# Side-chain edits in a minibinder against an IS630 family transposase

The target is an IS630 family transposase from Pseudomonadota, and the sequence used here may be just one domain of it. The site is mostly helical, with a few loop residues, and mixes small polar, hydrophobic and charged side chains.

Target sequence: MRVAPTVTLTSEELSELSRIVASRLSSVRLSLRARMILLAAEGLQNKEIAERLGVDRVQVAGWRKRYLEQRLAGIELDLPRGPIR

Starting minibinder, 92 residues: SERYFVPLDGERREVSLEEAKRLSREFVEKNKKVPSRGAIFITAVESEKGGISYWFAFDEKGEPYVMKRIEPKGLIIEEPEVISVEEFLALG

All structures and binding effects described here are computed predictions, not laboratory measurements. Each design is made from, and compared with, the best one so far, which I call the parent. Edits always refer to the binder.

## The loop at position 39 and the face of the sheet

Introduce A39Y and what you get is a decline in predicted binding. In the parent, the binder's Ala39 sits in a loop and forms a backbone-to-backbone hydrogen bond with target Leu9. With tyrosine there, the complex cannot be modelled reliably. Backbone pairing needs a close approach, so a large ring may simply not fit. Ala39 stays.

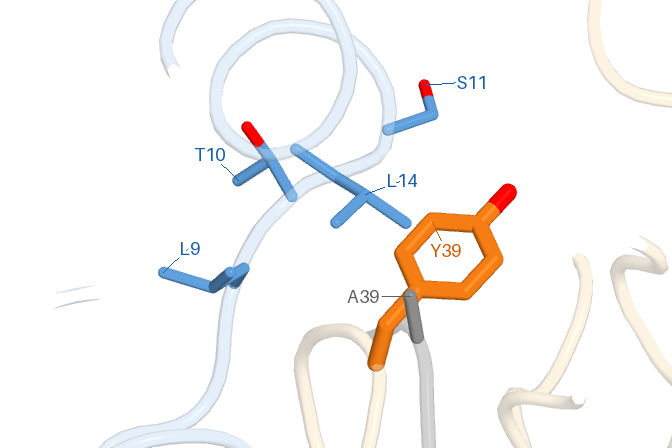
A39Y near target Leu9, Thr10, Ser11 and Leu14, with the old side chain in gray, the new one in orange and target residues in blue. In every panel, a dashed line is a polar contact in that particular model; some don't hold up in repeat predictions, and the text doesn't count them.

The predicted outcome of W55L/M67I/E79S is a loss of binding. On strands 4 and 5 of the parent, Trp55 rests against target Leu14, Ala41 and Glu42, and Met67 against Ser11 and Leu14. On strand 6, Glu79 forms a salt bridge with target Arg19. The variant has no trustworthy placement. It gives up a broad ring, a flexible hydrophobic chain and a charge at once, so no single edit can be blamed.

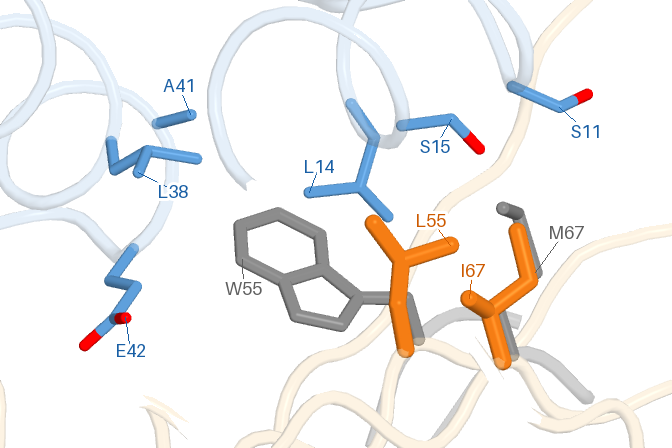
W55L/M67I laid onto the parent's pose, with target Ser11, Leu14, Ser15, Leu38, Ala41 and Glu42.

With R12S/E46Y/G74E, modelled target engagement is reduced. The parent's Arg12, on strand 2, lies against target Glu42 and Leu44 and pairs with the Glu42 charge. Its Glu46, on strand 3, pairs with target Arg52, while Gly74 in a loop only grazes target Ala22. The new binding geometry is uncertain, but removing the charges behind both salt bridges is a plausible cause. The starting design remains the parent.

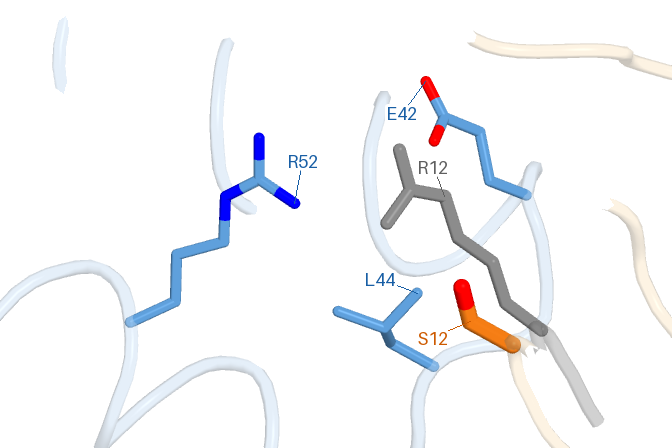
R12S laid onto the parent's pose, beside target Glu42, Leu44 and Arg52.

## Strand 4 and the loop at position 78

For the G51R variant, predicted affinity rises sharply. Gly51, on binder strand 4, has no consistent contact with the target, whereas arginine reaches target Glu42 and forms a salt bridge. It also comes near the like charge of target Arg52, and binder Met67, Arg69 and Pro72 lose their packing against Ser11, Ser18 and Ala22 respectively. The new charge pair apparently outweighs all that, and G51R is carried forward.

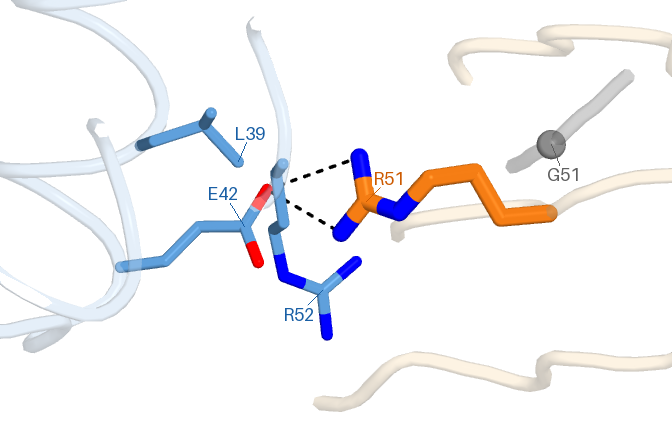
G51R with target Leu39, Glu42 and Arg52.

Introduce E78W into this new parent and you get a steep decline in computed binding. The binder's Glu78, in a loop, only brushes target Ala22, and tryptophan does little more, skimming Ser18 and Ala22. A large hydrophobic ring earns little unless it is buried, though such light contacts do not explain the size of the drop. The parent is unchanged.

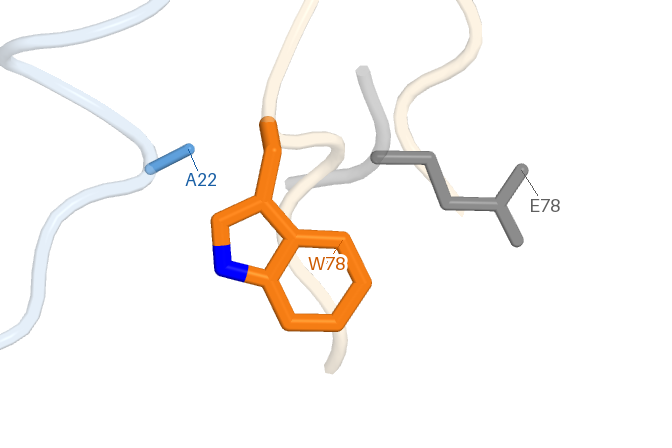
E78W near target Ala22, with the old binder laid onto the new pose.

The outcome of R51A is a large predicted loss of binding. Alanine gives up the salt bridge to target Glu42 and makes only glancing contact with Arg52. A salt bridge appears between binder Glu71 and target Arg35 but does not compensate. This suggests that the benefit at position 51 comes from arginine's reach and charge, and that merely replacing glycine is not enough. Arg51 stays.

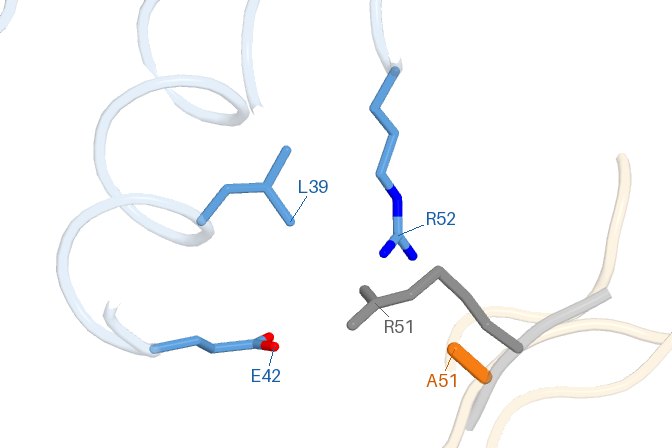
R51A with target Leu39, Glu42 and Arg52.

## Across strands 3, 4 and 5

With G38Q/M67R/R69L, predicted engagement is comparable to the parent's. The binder's loop residue Gly38 hydrogen bonds through its backbone to target Ser11, while glutamine only skims Thr8 through Ser11. On strand 5, Arg67 keeps methionine's contacts with target Leu14 and Ser15 and adds a hydrogen bond to Ser15. Leu69 trades arginine's hydrogen bond to target Ser18 for hydrophobic contact with Leu38.

Elsewhere, binder Glu71 pairs with target Arg35, binder Pro80 meets Ala22, and binder Glu46 comes near the like-charged Glu42. Gains and losses may be cancelling, and the design is not adopted.

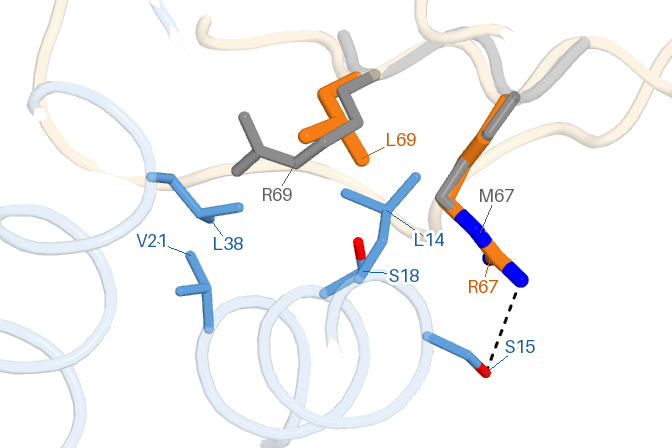
M67R/R69L with target Leu14, Ser15, Ser18, Val21 and Leu38.

For E46Y/R51Y/I76W, expected affinity falls a long way. Tyr46 loses the salt bridge to target Arg52 and finds no lasting partner. Tyr51 still touches and hydrogen bonds to target Glu42, but carries no charge. In the loop, Ile76 rests on target Arg24, whereas Trp76 just grazes Arg35. Binder Arg69 picks up a salt bridge to Glu42 without rescuing the design. The lost charge pairs are my main suspects, though the edits are not separated here.

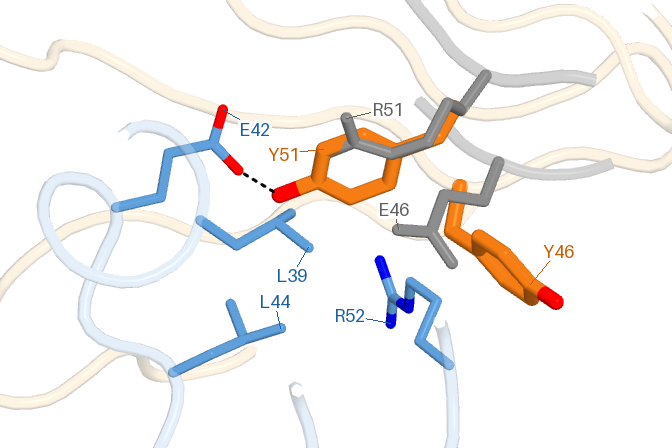
R51Y/E46Y with target Leu39, Glu42, Leu44 and Arg52.

Introduce F58Q and modelled binding declines. Phe58, on binder strand 4, hydrogen bonds to target Ser11 through its backbone, and Gln58 keeps no regular contact. Glutamine has the same backbone atoms, so the effect is probably indirect: the ring may help hold this part of the binder in position. Phe58 is retained.

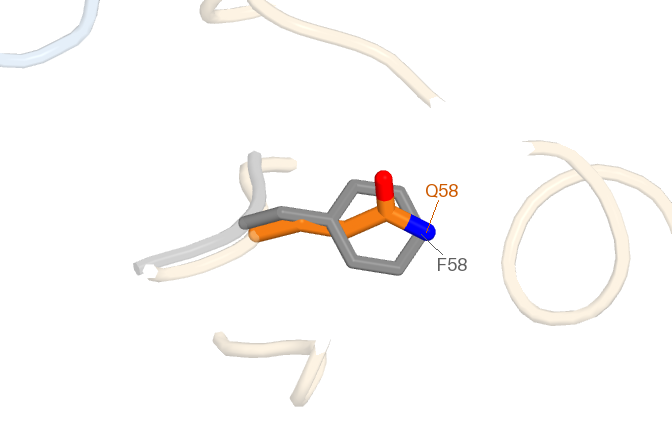
F58Q with the old binder laid onto the new pose and no target residue near enough to draw.

The computed outcome of E46L is a large loss of binding. Leucine cannot replace the binder's salt bridge to target Arg52 and makes no stable contact of its own. Binder Met67 and Ile76 gain contacts with target Ser11 and Ala22 respectively, which do not make up for it. As a lone edit, this points to the importance of the Glu46 carboxylate.

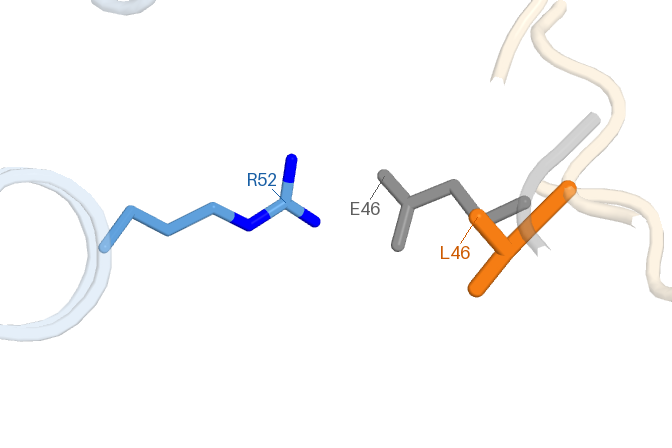
E46L beside target Arg52.

With E71K, target engagement is predicted to be reduced. Glu71, on binder strand 5, has no persistent target contact in the parent, and lysine only just reaches target Arg35. Meanwhile binder Arg69 pairs with target Glu42, and binder Ile77 settles against Ala22 and Arg24. Bringing a positive charge toward Arg35 may be unfavorable, but the contacts offer only thin support for that. Glu71 stays.

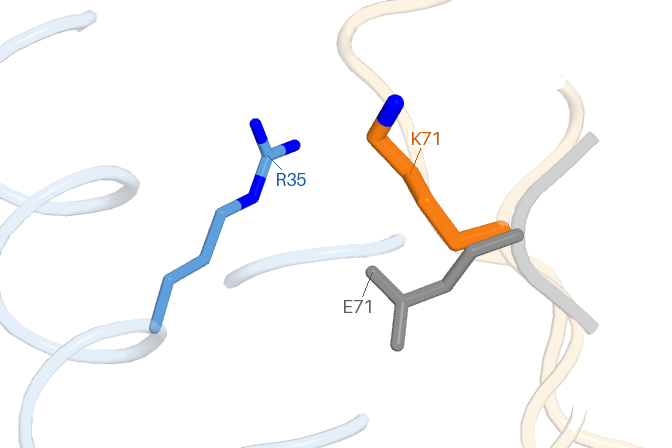
E71K beside target Arg35.

For the E46K variant, predicted affinity falls steeply. Lysine puts a positive charge where the binder had a partner for target Arg52, and it holds no contact there. The salt bridge from binder Arg12 to target Glu42 also disappears. New packing by binder Met67, Ile77 and Pro80, against Ser11, Ala22 and Ser15 respectively, does not offset this. Tyrosine, leucine and lysine all lack the negative charge this position seems to need, and the G51R design remains the parent.

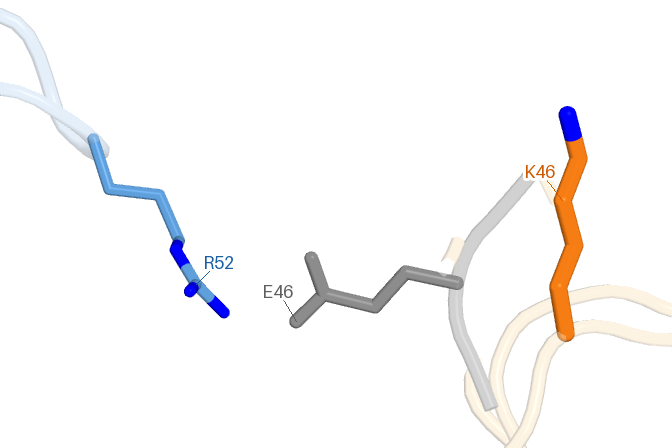
E46K beside target Arg52.

## The loop before strand 6 and the nearby sheet

Introduce L75S and what you get is an improvement in predicted binding. The binder's Leu75 touches target Arg24 in the starting design, but in the current parent it has no sustained target contact, and neither does serine. The contacts therefore do not explain the gain, although a small polar residue might suit this loop better. L75S is carried forward alongside G51R.

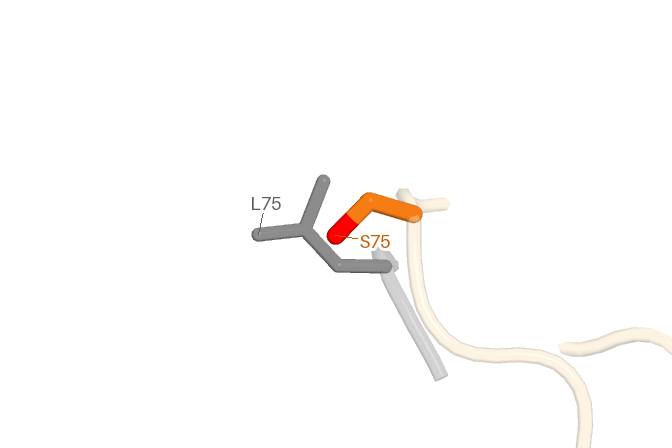
L75S, with no target residue near enough to draw.

The outcome of A44S/R69L/E78W is a large gain in modelled binding. On strand 3, Ala44 has no regular partner, while Ser44 hydrogen bonds to target Glu42. Leu69 again exchanges the hydrogen bond to target Ser18 for contact with Leu38. Where Glu78 only brushes target Ala22, Trp78 now nestles against Val21, Arg35, Leu38 and Leu39, and its backbone hydrogen bonds to that of Val21.

The surroundings adjust too. Binder Ile76 meets target Arg35, and Ile77 leaves target Val21 and Arg35 for Ala22. Binder Met67 loses target Ser15, and Glu46 comes near the like charge of target Glu42.

Recall that E78W alone does much worse on an earlier parent, and that R69L appears in a design with no net effect. Leu69 and Trp78 both touch target Leu38, so perhaps the leucine helps make a hydrophobic seat for the ring. Ser44 and the Ser75 background could also matter, so the credit goes to the combination. All three edits are carried forward.

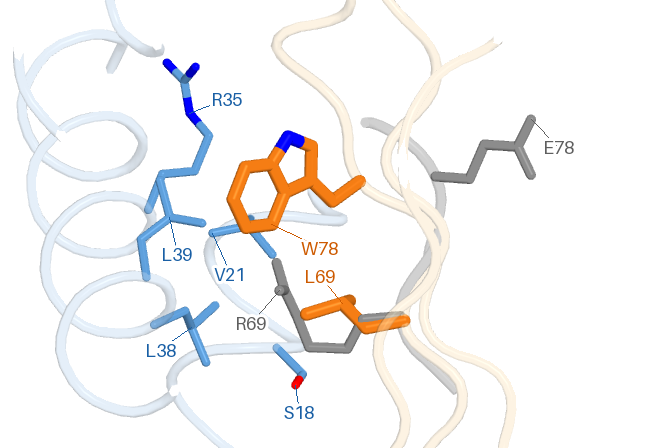
E78W/R69L with target Ser18, Val21, Arg35, Leu38 and Leu39, the old binder laid onto the new pose.

## Opposite target Leu14, Leu38 and Glu42

With W55N, computed engagement is reduced relative to this new parent. The binder's Trp55 spans target Leu14, Ala41 and Glu42, while asparagine reaches only Leu14. Binder Ile40 gains contacts with target Leu9, Thr10 and Leu14, but Arg12 loses its packing and salt bridge with target Glu42, and Ala39 loses its backbone bond to target Leu9. The broad ring seems to help position the surrounding interface, and it stays.

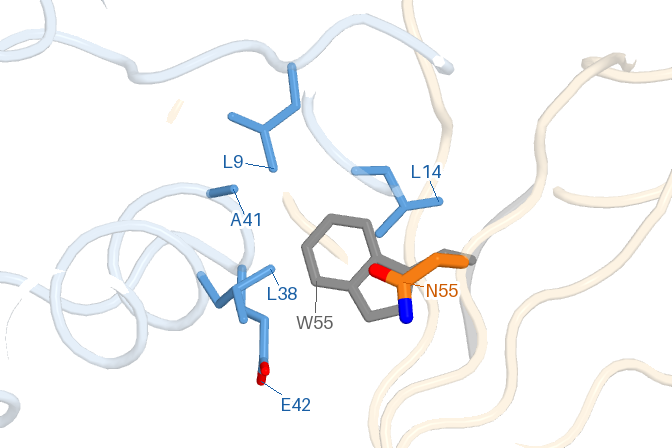
W55N with target Leu9, Leu14, Leu38, Ala41 and Glu42.

For the L69K variant, expected affinity falls sharply. Lysine still touches target Leu38 and adds a hydrogen bond to Ser18, so the local contacts look harmless. However, binder Arg12 loses its hold on target Glu42 and Gly43, salt bridge included. One reading is that a charge is costly beside the hydrophobic patch that binder Trp78 now shares, and the interface shifts in response. Leu69 is retained.

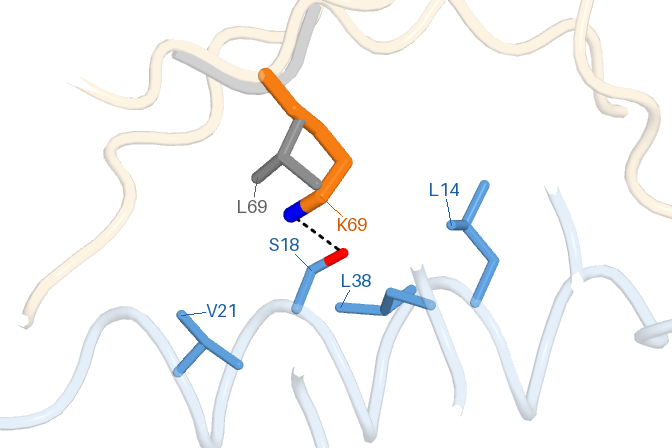
L69K with target Leu14, Ser18, Val21 and Leu38.

Introduce R12Y/R51Y/L69W and you get a large decline in predicted binding. In the parent, both arginines form salt bridges with target Glu42, Arg12 also lies against Gly43 and Leu44, and Leu69 meets target Leu38. No dependable arrangement emerges for the variant. Losing both charges is a likely cause and tryptophan may crowd position 69, but these effects cannot be told apart. The edits are dropped.

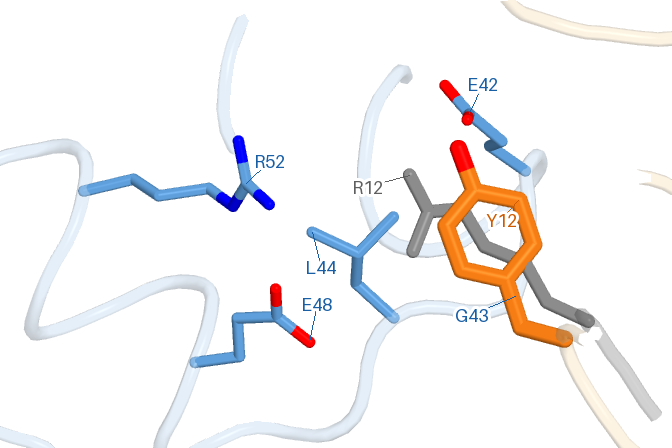
R12Y laid onto the parent's pose, with target Glu42, Gly43, Leu44, Glu48 and Arg52.

## The whole interface

The best design overall is the starting sequence with A44S/G51R/R69L/L75S/E78W. It is predicted to bind far better than the start, and its interface is modelled with confidence.

Final sequence: SERYFVPLDGERREVSLEEAKRLSREFVEKNKKVPSRGAIFITSVESEKGRISYWFAFDEKGEPYVMKLIEPKGSIIWEPEVISVEEFLALG

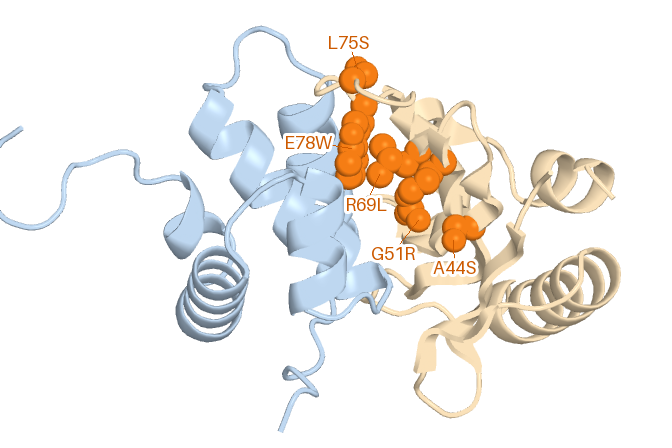
The final complex, with the target in pale blue, the binder in pale orange and side chains that differ from the start as orange spheres.

The predictions favor a binder that answers both target Glu42 and Arg52 with opposite charges. That means arginines at binder positions 12 and 51 for Glu42, joined by a hydrogen bond from Ser44, and glutamate at 46 for Arg52. Single edits support Arg51 and Glu46, even though each sits near a like charge, while Arg12 and Ser44 are tested only in combinations.

On the target's hydrophobic surface, they favor binder Trp55 across Leu14 and Ala41, with Met67 also against Leu14, and binder Leu69 together with Trp78 around Leu38. Near target Leu9 and Ser11, they favor keeping the binder's small Ala39 and aromatic Phe58, whose backbones make hydrogen bonds. Serine is preferred over leucine at binder position 75, for reasons the contacts do not show.

The changes they warn against are neutralizing or reversing the paired charges, adding bulk at 39, replacing the rings at 55 or 58 with polar side chains, and putting lysine at 69 or 71. Avoid treating Trp78 as a stand-alone edit too, since it is favored only in the company of the other changes.